# Mutating a nanobody against a Streptomyces DHHA1 domain protein

The target is a DHHA1 domain-containing protein from Streptomyces, possibly just one domain of it. Its site combines helices with neighbouring strands and loops.

Target sequence: ATDVDGTLVVTATTDGDARALALAVRERLPATRPGVVVVGSPAGERATLVAAVNGAARSAGRDASALVKRLLDGRGGGSPELAQGGGIPSDRLPGTLDSVPALLFRA

Starting nanobody: QVQLQESGGGLVQPGGSLRLSCAASGSISSTYIMGWYRQAPGKQREPVAISFDDGVLAYAEPVKGRFTISRDNAQNKVYLQMNSLKPEDTAVYYCWLHDPPLLASSWGQGTQVTVSS

Predicted complex (target, then binder):
């Protein structure tokens, strides 16, 4: 996990279920620290990503749906706790995940 | 593809100043995000200062008031003015560019900044 101005940030890629991994990682983060998890899953030419935030991050004003929309240039959605989007060219997934810490300066 | 070239690193005494520059070349959308990350020994790479595509500027808490990011959109350059440098600022500084329409990011090779007496 990376600490971005007090928020723990985890990014990962999986060949498996990105939603399941994002939820599992979120549950392992300390409940008292704001935590943001973003997991990408390539599937052939396209990838999806899932963002999950914990209760402390929600109390600090983080919104998973807003983050996904910023990551995907307006696309994607979900709830404030859990959001997703797709249509990412698979070779662009690493760069999309790299942008998460920077975009948290705004979100 | 986008290439990033950093310059301006070096050795400086505590309290000193340095100015980093980064030039972007290649195929870049008309709007993009540019900024600086740093990586200190034994730590993960972290964002320092970001110039967003809408003109908003953001800074990591430890550098607020000491570092200033600026941008020359005509030349696709970003600068980082680093004042009141502390030993804690010692790191490799990386230029970073993100092109939101293309969902593409690029990194420079990094420039070493060392703050030591």
């Amino acid at each position: 996990a990376t600490d971005v101005d007090g928020t723990l940030v985890v990014t990962a890629t999986t060949d498996g279920d990105a939603r399941a991994l994002a939820l599992a990682v979120r549950e392992r983060l300390p409940a008292t620290r704001p935590g943001v998890v973003v997991v990408g899953s390539p599937a052939g030419e396209r990838a999806t990503l899932v963002a999950a935030v914990n209760g402390a991050a929600r109390s600090a004003g983080r919104d998973a749906s807003a983050l996904v929309k910023r990551l995907l240039d307006g696309r994607g959605g979900g709830s404030p706790e859990l959001a997703q989007g797709g249509g990412i060219p698979s070779d662009r997934l690493p760069g999309t995940l790299d942008s998460v810490p920077a975009l948290l300066f705004r979100a | 593809q986008v290439q990033l070239q950093e310059s301006g690193g070096g050795l400086v005494q505590p309290g000193g100043s340095l100015r980093l520059s980064c030039a972007a070349s290649g195929s870049i959308s008309s709007t993009y995000i540019m900024g600086w990350y740093r990586q200190a020994p034994g730590k993960q790479r972290e964002p320092v200062a970001i110039s967003f595509d809408d003109g908003v500027l953001a800074y990591a808490e430890p550098v607020k008031g000491r570092f200033t990011i600026s941008r020359d959109n005509a030349q696709n350059k970003v600068y980082l003015q680093m004042n009141s440098l502390k030993p804690e600022d010692t790191a490799v500084y990386y230029c970073w560019l993100h092109d939101p329409p293309l969902l593409a990011s690029s990194w420079g090779q990094g420039t070493q900044v060392t703050v030591s007496s």

Structures and outcomes are all computed by a prediction model, with nothing measured in a lab. Numbering is sequential along each chain, not an antibody scheme. Mutated residues are the binder's; the partners they touch are the target's. Each mutant is built from and compared with the baseline, the best design so far.

## Leucine 103 to tyrosine

Leu103, in CDR3, rests against Leu72 and Ile88. What does tyrosine do to binding?

Predicted binding is essentially unchanged, so leucine stays. Tyrosine hydrogen-bonds to Arg75 and reaches Gly87, Pro89 and Arg92, yet the wider contact brings no clear benefit.

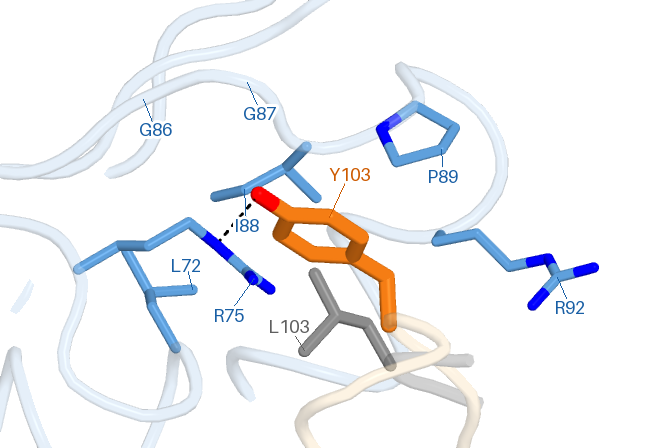
Leucine 103 (gray) to tyrosine (orange), with target Leu72, Arg75 and Ile88 (blue). The close-ups each come from a single predicted structure, whose polar contacts are dashed; the discussion ignores those that don't recur across predictions.

## Isoleucine 50 to asparagine, aspartate 54 to asparagine

In CDR2, Ile50 lies on Ala102 and Phe105, while Asp54 forms a salt bridge with Arg106. Do these mutations make the binder less effective?

Yes, the model expects weaker binding. Asn50 hydrogen-bonds to Ala102's backbone, and Asn54 has no steady partner. Losing hydrophobic packing, charge pairing or both could explain it.

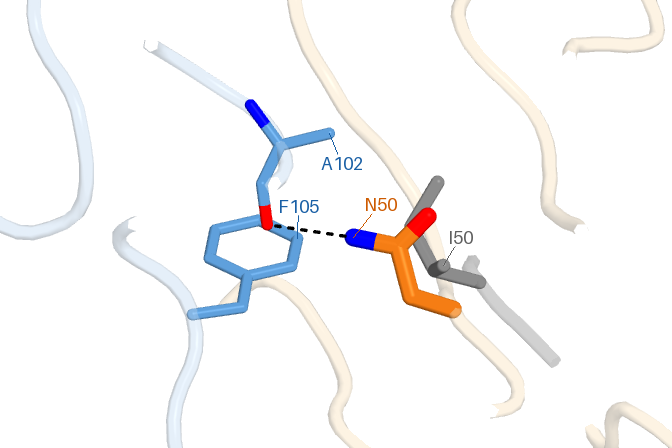
Isoleucine 50 to asparagine, with target Ala102 and Phe105.

## Tyrosine 59 to aspartate, serine 105 to isoleucine

Tyr59 (CDR2) grazes Asp5 and Phe105; Ser105 (CDR3) hydrogen-bonds to Gly95's backbone. Would you keep this mutant or drop it?

Drop it; predicted binding suffers. Asp59 finds no lasting contact. Ile105 touches Gly95, Thr96 and Ser99 but lacks a hydroxyl, so the lost hydrogen bond may contribute.

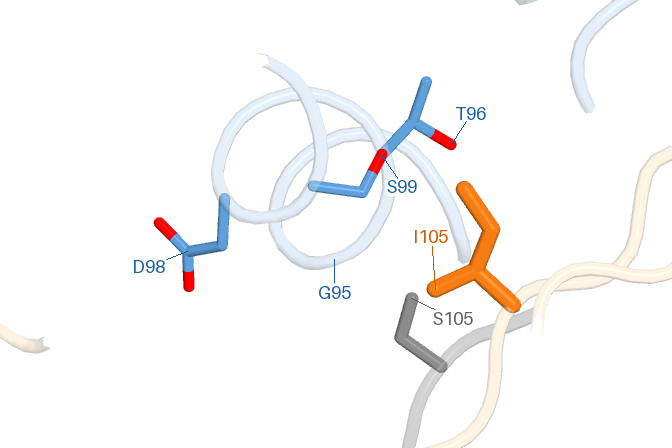
Serine 105 to isoleucine, with target Gly95, Thr96 and Ser99.

## Alanine 58 to phenylalanine, leucine 103 to aspartate

Ala58 (CDR2) sits against Phe105, and Leu103 against Leu72 and Ile88. Would swapping the baseline for this mutant improve our hit?

No, it is a large predicted setback. The model cannot place the binder reliably, so crowding at 58 or charge against hydrophobic residues at 103 remain guesses.

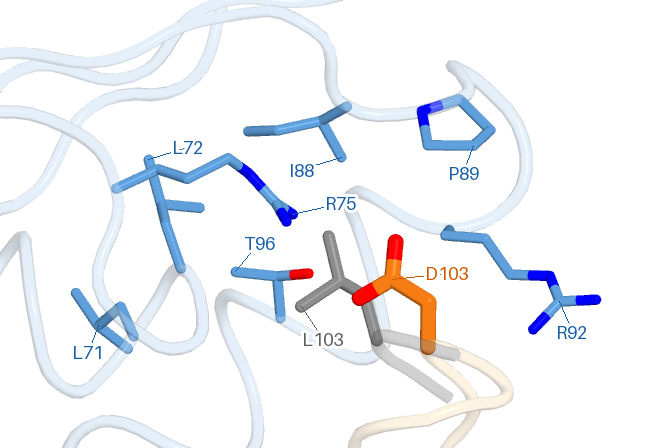
Leucine 103 to aspartate, laid onto the baseline pose, with target Leu72 and Ile88.

## Valine 56 to isoleucine

Val56 (CDR2) leans on Arg106. Where does this mutant land relative to the baseline?

On par in the prediction, so valine stays. Isoleucine keeps the same partner, and its extra carbon apparently adds little.

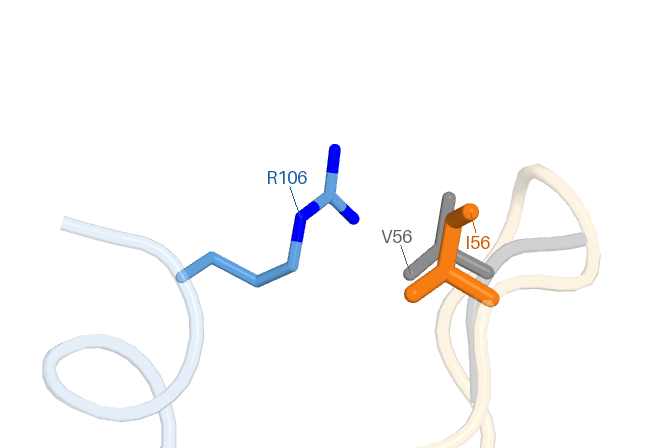
Valine 56 to isoleucine, with target Arg106.

## Leucine 103 to glutamate, serine 105 to asparagine

Leu103 covers Leu72 and Ile88; Ser105 bonds to Gly95. How do these mutations affect binding?

They impair predicted binding. Glu103 forms salt bridges with Arg46 and Arg75, and Asn105 hydrogen-bonds to the Gly95 and Thr96 backbones. These gains may not repay the lost hydrophobic packing, though either mutation could be responsible.

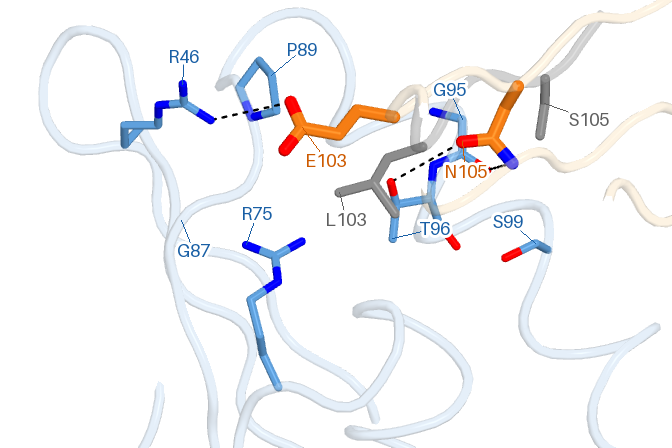
Leucine 103 to glutamate and serine 105 to asparagine, with target Arg46, Arg75, Gly95 and Thr96.

## Leucine 102 to tryptophan

Leu102 (CDR3) hydrogen-bonds to Arg92 through its own backbone. Does tryptophan make the binder less effective?

No, it is modelled as about equally effective, and leucine remains. The bond survives, plausibly because it needs no particular side chain.

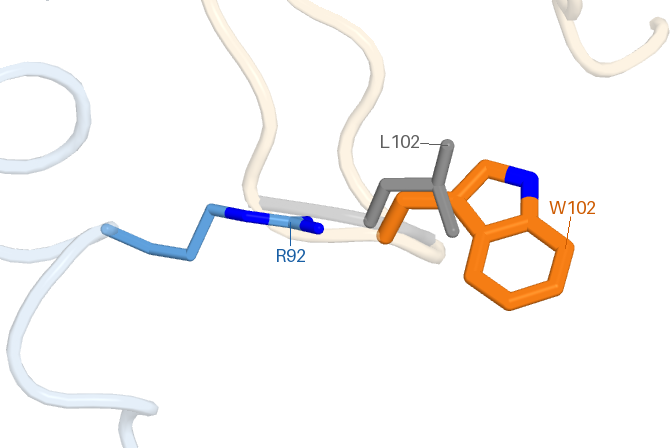
Leucine 102 to tryptophan, with target Arg92.

## Alanine 104 to aspartate

Ala104 (CDR3) touches Arg92. Is this mutant one to keep or drop?

Either way; predicted binding hardly shifts, so the baseline stands. Aspartate adds a salt bridge with Arg92, perhaps offset by the cost of shedding water from both charges.

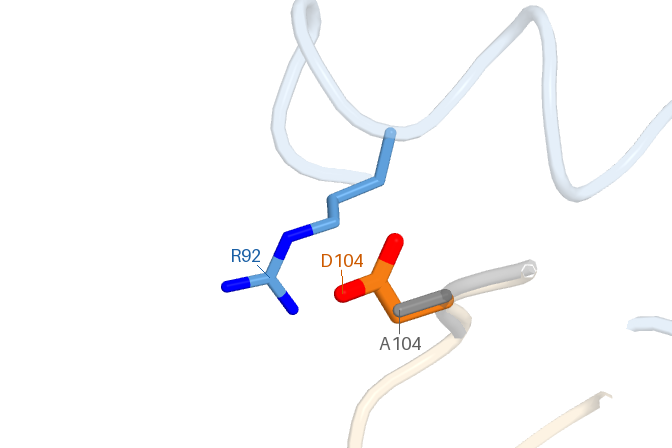
Alanine 104 to aspartate, with target Arg92.

## Phenylalanine 52 to glutamine, histidine 98 to serine

Phe52 (CDR2) lies against Arg106, and His98 (CDR3) against Ser99. Would switching to this mutant improve our hit?

No, the prediction shows a severe setback. Gln52 hydrogen-bonds to the Ala102 and Phe105 backbones, and Ser98 to Ser99. Both positions lose their rings and packing, which these bonds seemingly cannot replace.

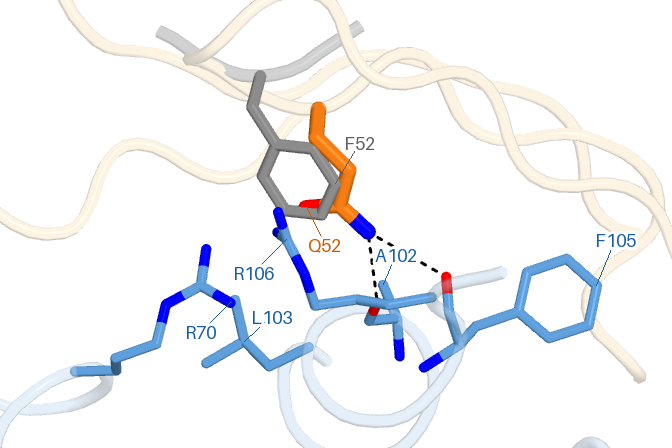
Phenylalanine 52 to glutamine, with target Ala102, Phe105 and Arg106.

## Phenylalanine 52 to tyrosine

Phe52's ring rests on Arg106. Where does this mutant fall against the baseline?

Above it in predicted binding, making it the new baseline. Tyrosine packs against Ala102 and Arg106 and hydrogen-bonds to both backbones. Adding a hydroxyl while keeping the ring probably outweighs the framework contacts lost by the binder's Tyr37 and Glu61.

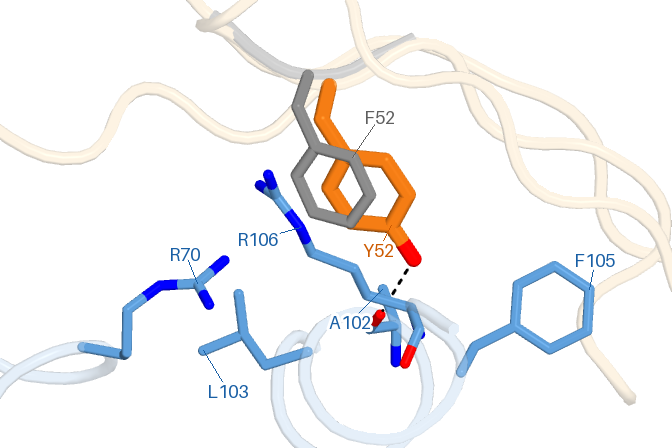
Phenylalanine 52 to tyrosine, with target Ala102 and Arg106.

## Tyrosine 52 to methionine, leucine 102 to glycine

Tyr52 grips Ala102 and Arg106, while Leu102's backbone bonds to Arg92. What happens to binding?

Predicted binding falls sharply. Met52 only brushes Ala102 and Phe105, and Gly102 scarcely meets Arg92. Losing the ring may hurt, and glycine may loosen CDR3.

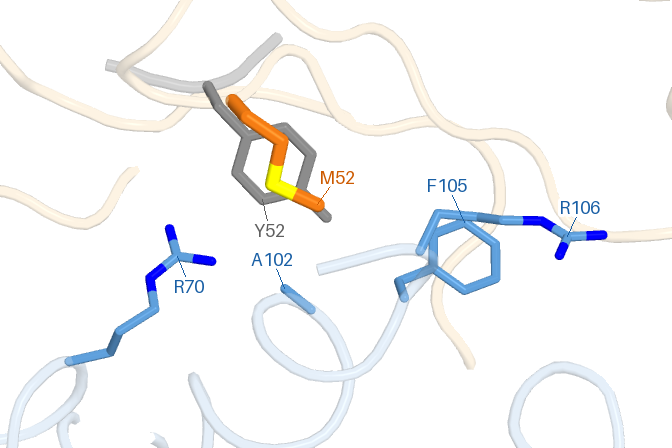
Tyrosine 52 to methionine, with target Ala102, Phe105 and Arg106.

## Alanine 58 to serine, histidine 98 to arginine

Ala58 contacts Phe105, and His98 contacts Ser99. Does this pair leave the binder less effective?

No, more effective by prediction, and both mutations join the baseline. Ser58 stays on Phe105 and hydrogen-bonds to Ala107's backbone. Arg98 lies along Thr96 and hydrogen-bonds to Thr96, Ser99 and Leu71's backbone. Its reach and multiple donors seem suited to this polar patch, though the two mutations' effects are not separated.

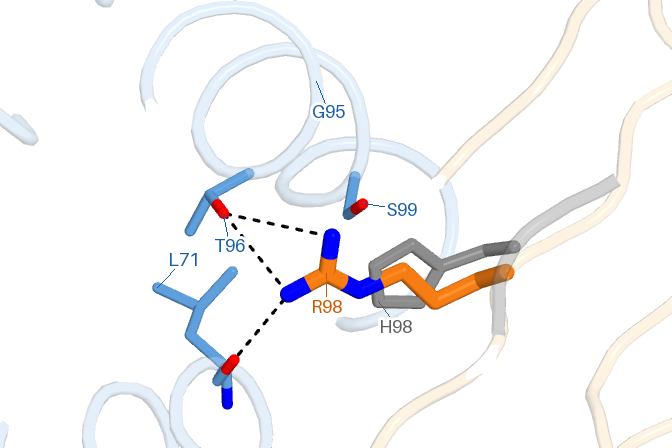
Histidine 98 to arginine, with target Leu71, Thr96 and Ser99.

## Serine 58 to proline, leucine 103 to phenylalanine

Ser58 engages Phe105 and Ala107; Leu103 touches Leu72. Would you keep or drop this mutant?

Drop it; modelled binding suffers badly. Pro58 loses the Ala107 bond, while Phe103 spreads onto Arg75, Ile88, Pro89 and Arg92. Since tyrosine is tolerated at 103, proline distorting the CDR2 backbone is the likelier cause.

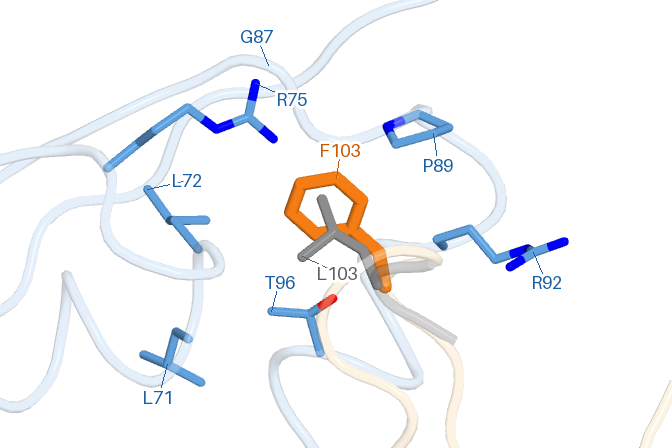
Leucine 103 to phenylalanine, with target Leu72, Arg75, Pro89 and Arg92.

## Tyrosine 52 to arginine, aspartate 54 to threonine

Tyr52 holds Ala102 and Arg106, and Asp54 pairs with Arg106. Would this mutant be a better hit than the baseline?

No, it is a predicted setback. Arg52 bonds to Phe105's backbone but sits near Arg70. Thr54 makes no stable contact, and the binder's Asp53 loses its salt bridge with Arg70. A more positive CDR2 probably suits these target arginines poorly.

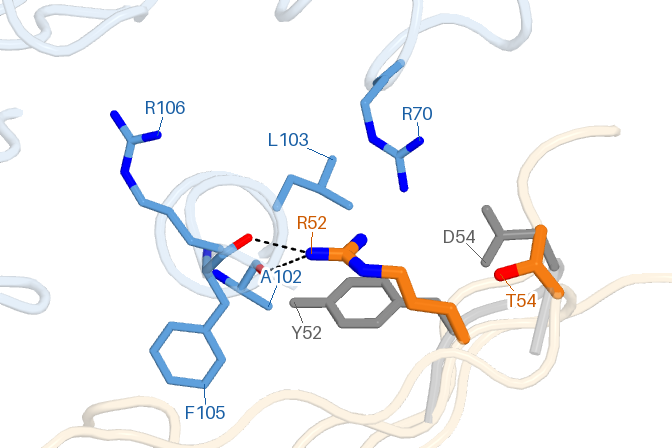
Tyrosine 52 to arginine and aspartate 54 to threonine, with target Arg70 and Arg106.

## Serine 58 to alanine, alanine 104 to leucine

Ser58 meets Phe105 and bonds to Ala107; Ala104 now only skims Arg92. Where does this mutant land?

Level with the baseline in the model, so neither mutation is kept. Ala58 retains only Phe105, and Leu104 settles against Arg92. This hints that the binder's Arg98 matters more than Ser58, unless leucine compensates.

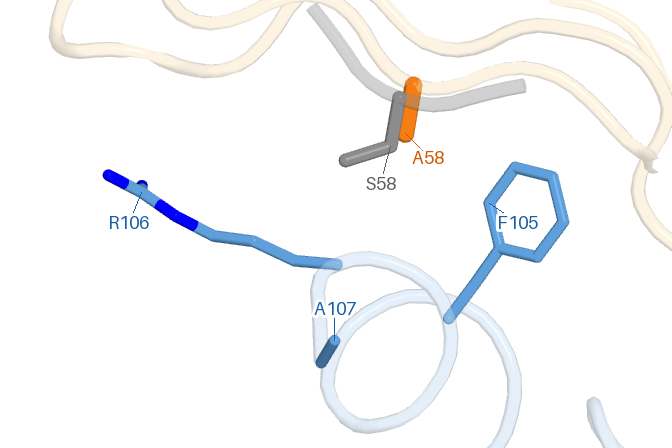
Serine 58 to alanine, with target Phe105 and Ala107.

## Tyrosine 52 to phenylalanine, proline 100 to leucine

Tyr52 bonds to the Ala102 and Arg106 backbones; Pro100 (CDR3) touches Asp73. What do these mutations do to binding?

They leave predicted binding about the same, and the baseline stays. Phe52 loses both bonds but nestles against the target's Leu103, Phe105 and Arg106; Leu100 keeps Asp73. The hydroxyl's earlier advantage may depend on context or be balanced by Leu100.

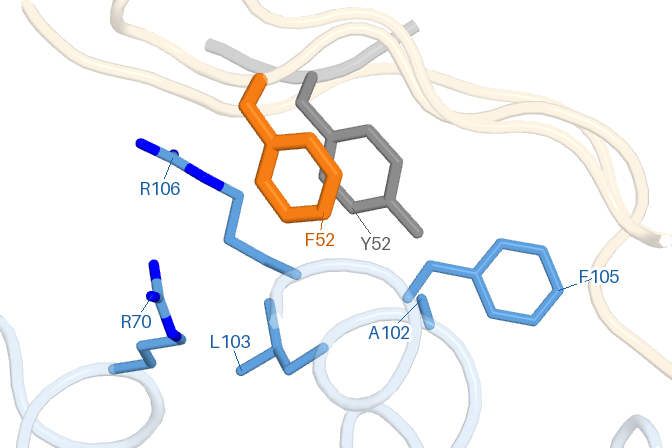
Tyrosine 52 to phenylalanine, with target Leu103, Phe105 and Arg106.

## The resulting design

The best design carries phenylalanine 52 to tyrosine, alanine 58 to serine and histidine 98 to arginine. Its predicted binding is far better than the starting nanobody's, with a confidently modelled interface.

Final sequence: QVQLQESGGGLVQPGGSLRLSCAASGSISSTYIMGWYRQAPGKQREPVAISYDDGVLSYAEPVKGRFTISRDNAQNKVYLQMNSLKPEDTAVYYCWLRDPPLLASSWGQGTQVTVSS

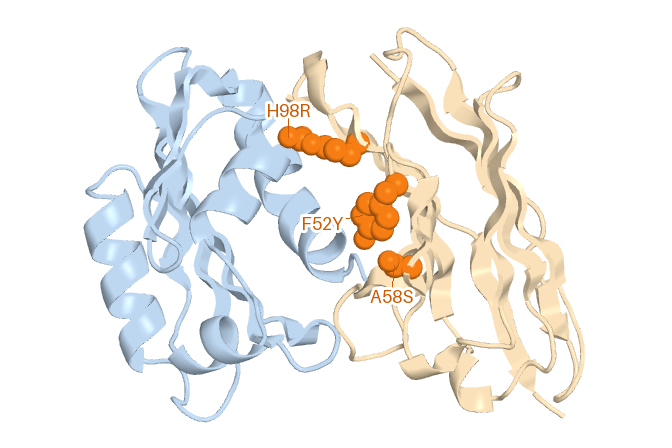
The final complex, target pale blue and binder pale orange, with changed side chains as orange spheres.

## What this target wants

Against the target's Ala102, Phe105 and Arg106, the predictions favor an aromatic ring at binder position 52, with tyrosine's edge depending perhaps on context. Around it they favor hydrophobic Ile50, a small residue at 58, and acidic Asp53 and Asp54 facing target Arg70 and Arg106.

In CDR3, they favor Arg98 reaching target Leu71, Thr96 and Ser99, leucine or tyrosine at 103, and Ser105 beside target Gly95. Positions 56, 102 and 104 accept larger side chains without predicted gain.

The mutations to avoid are inferred from double mutants, so each is uncertain: losing the ring at 52, packing at 50 or charge at 54; placing phenylalanine or proline at 58, glycine at 102 or an acid at 103; and replacing Ser105. Extra contacts alone do not ensure better predicted binding.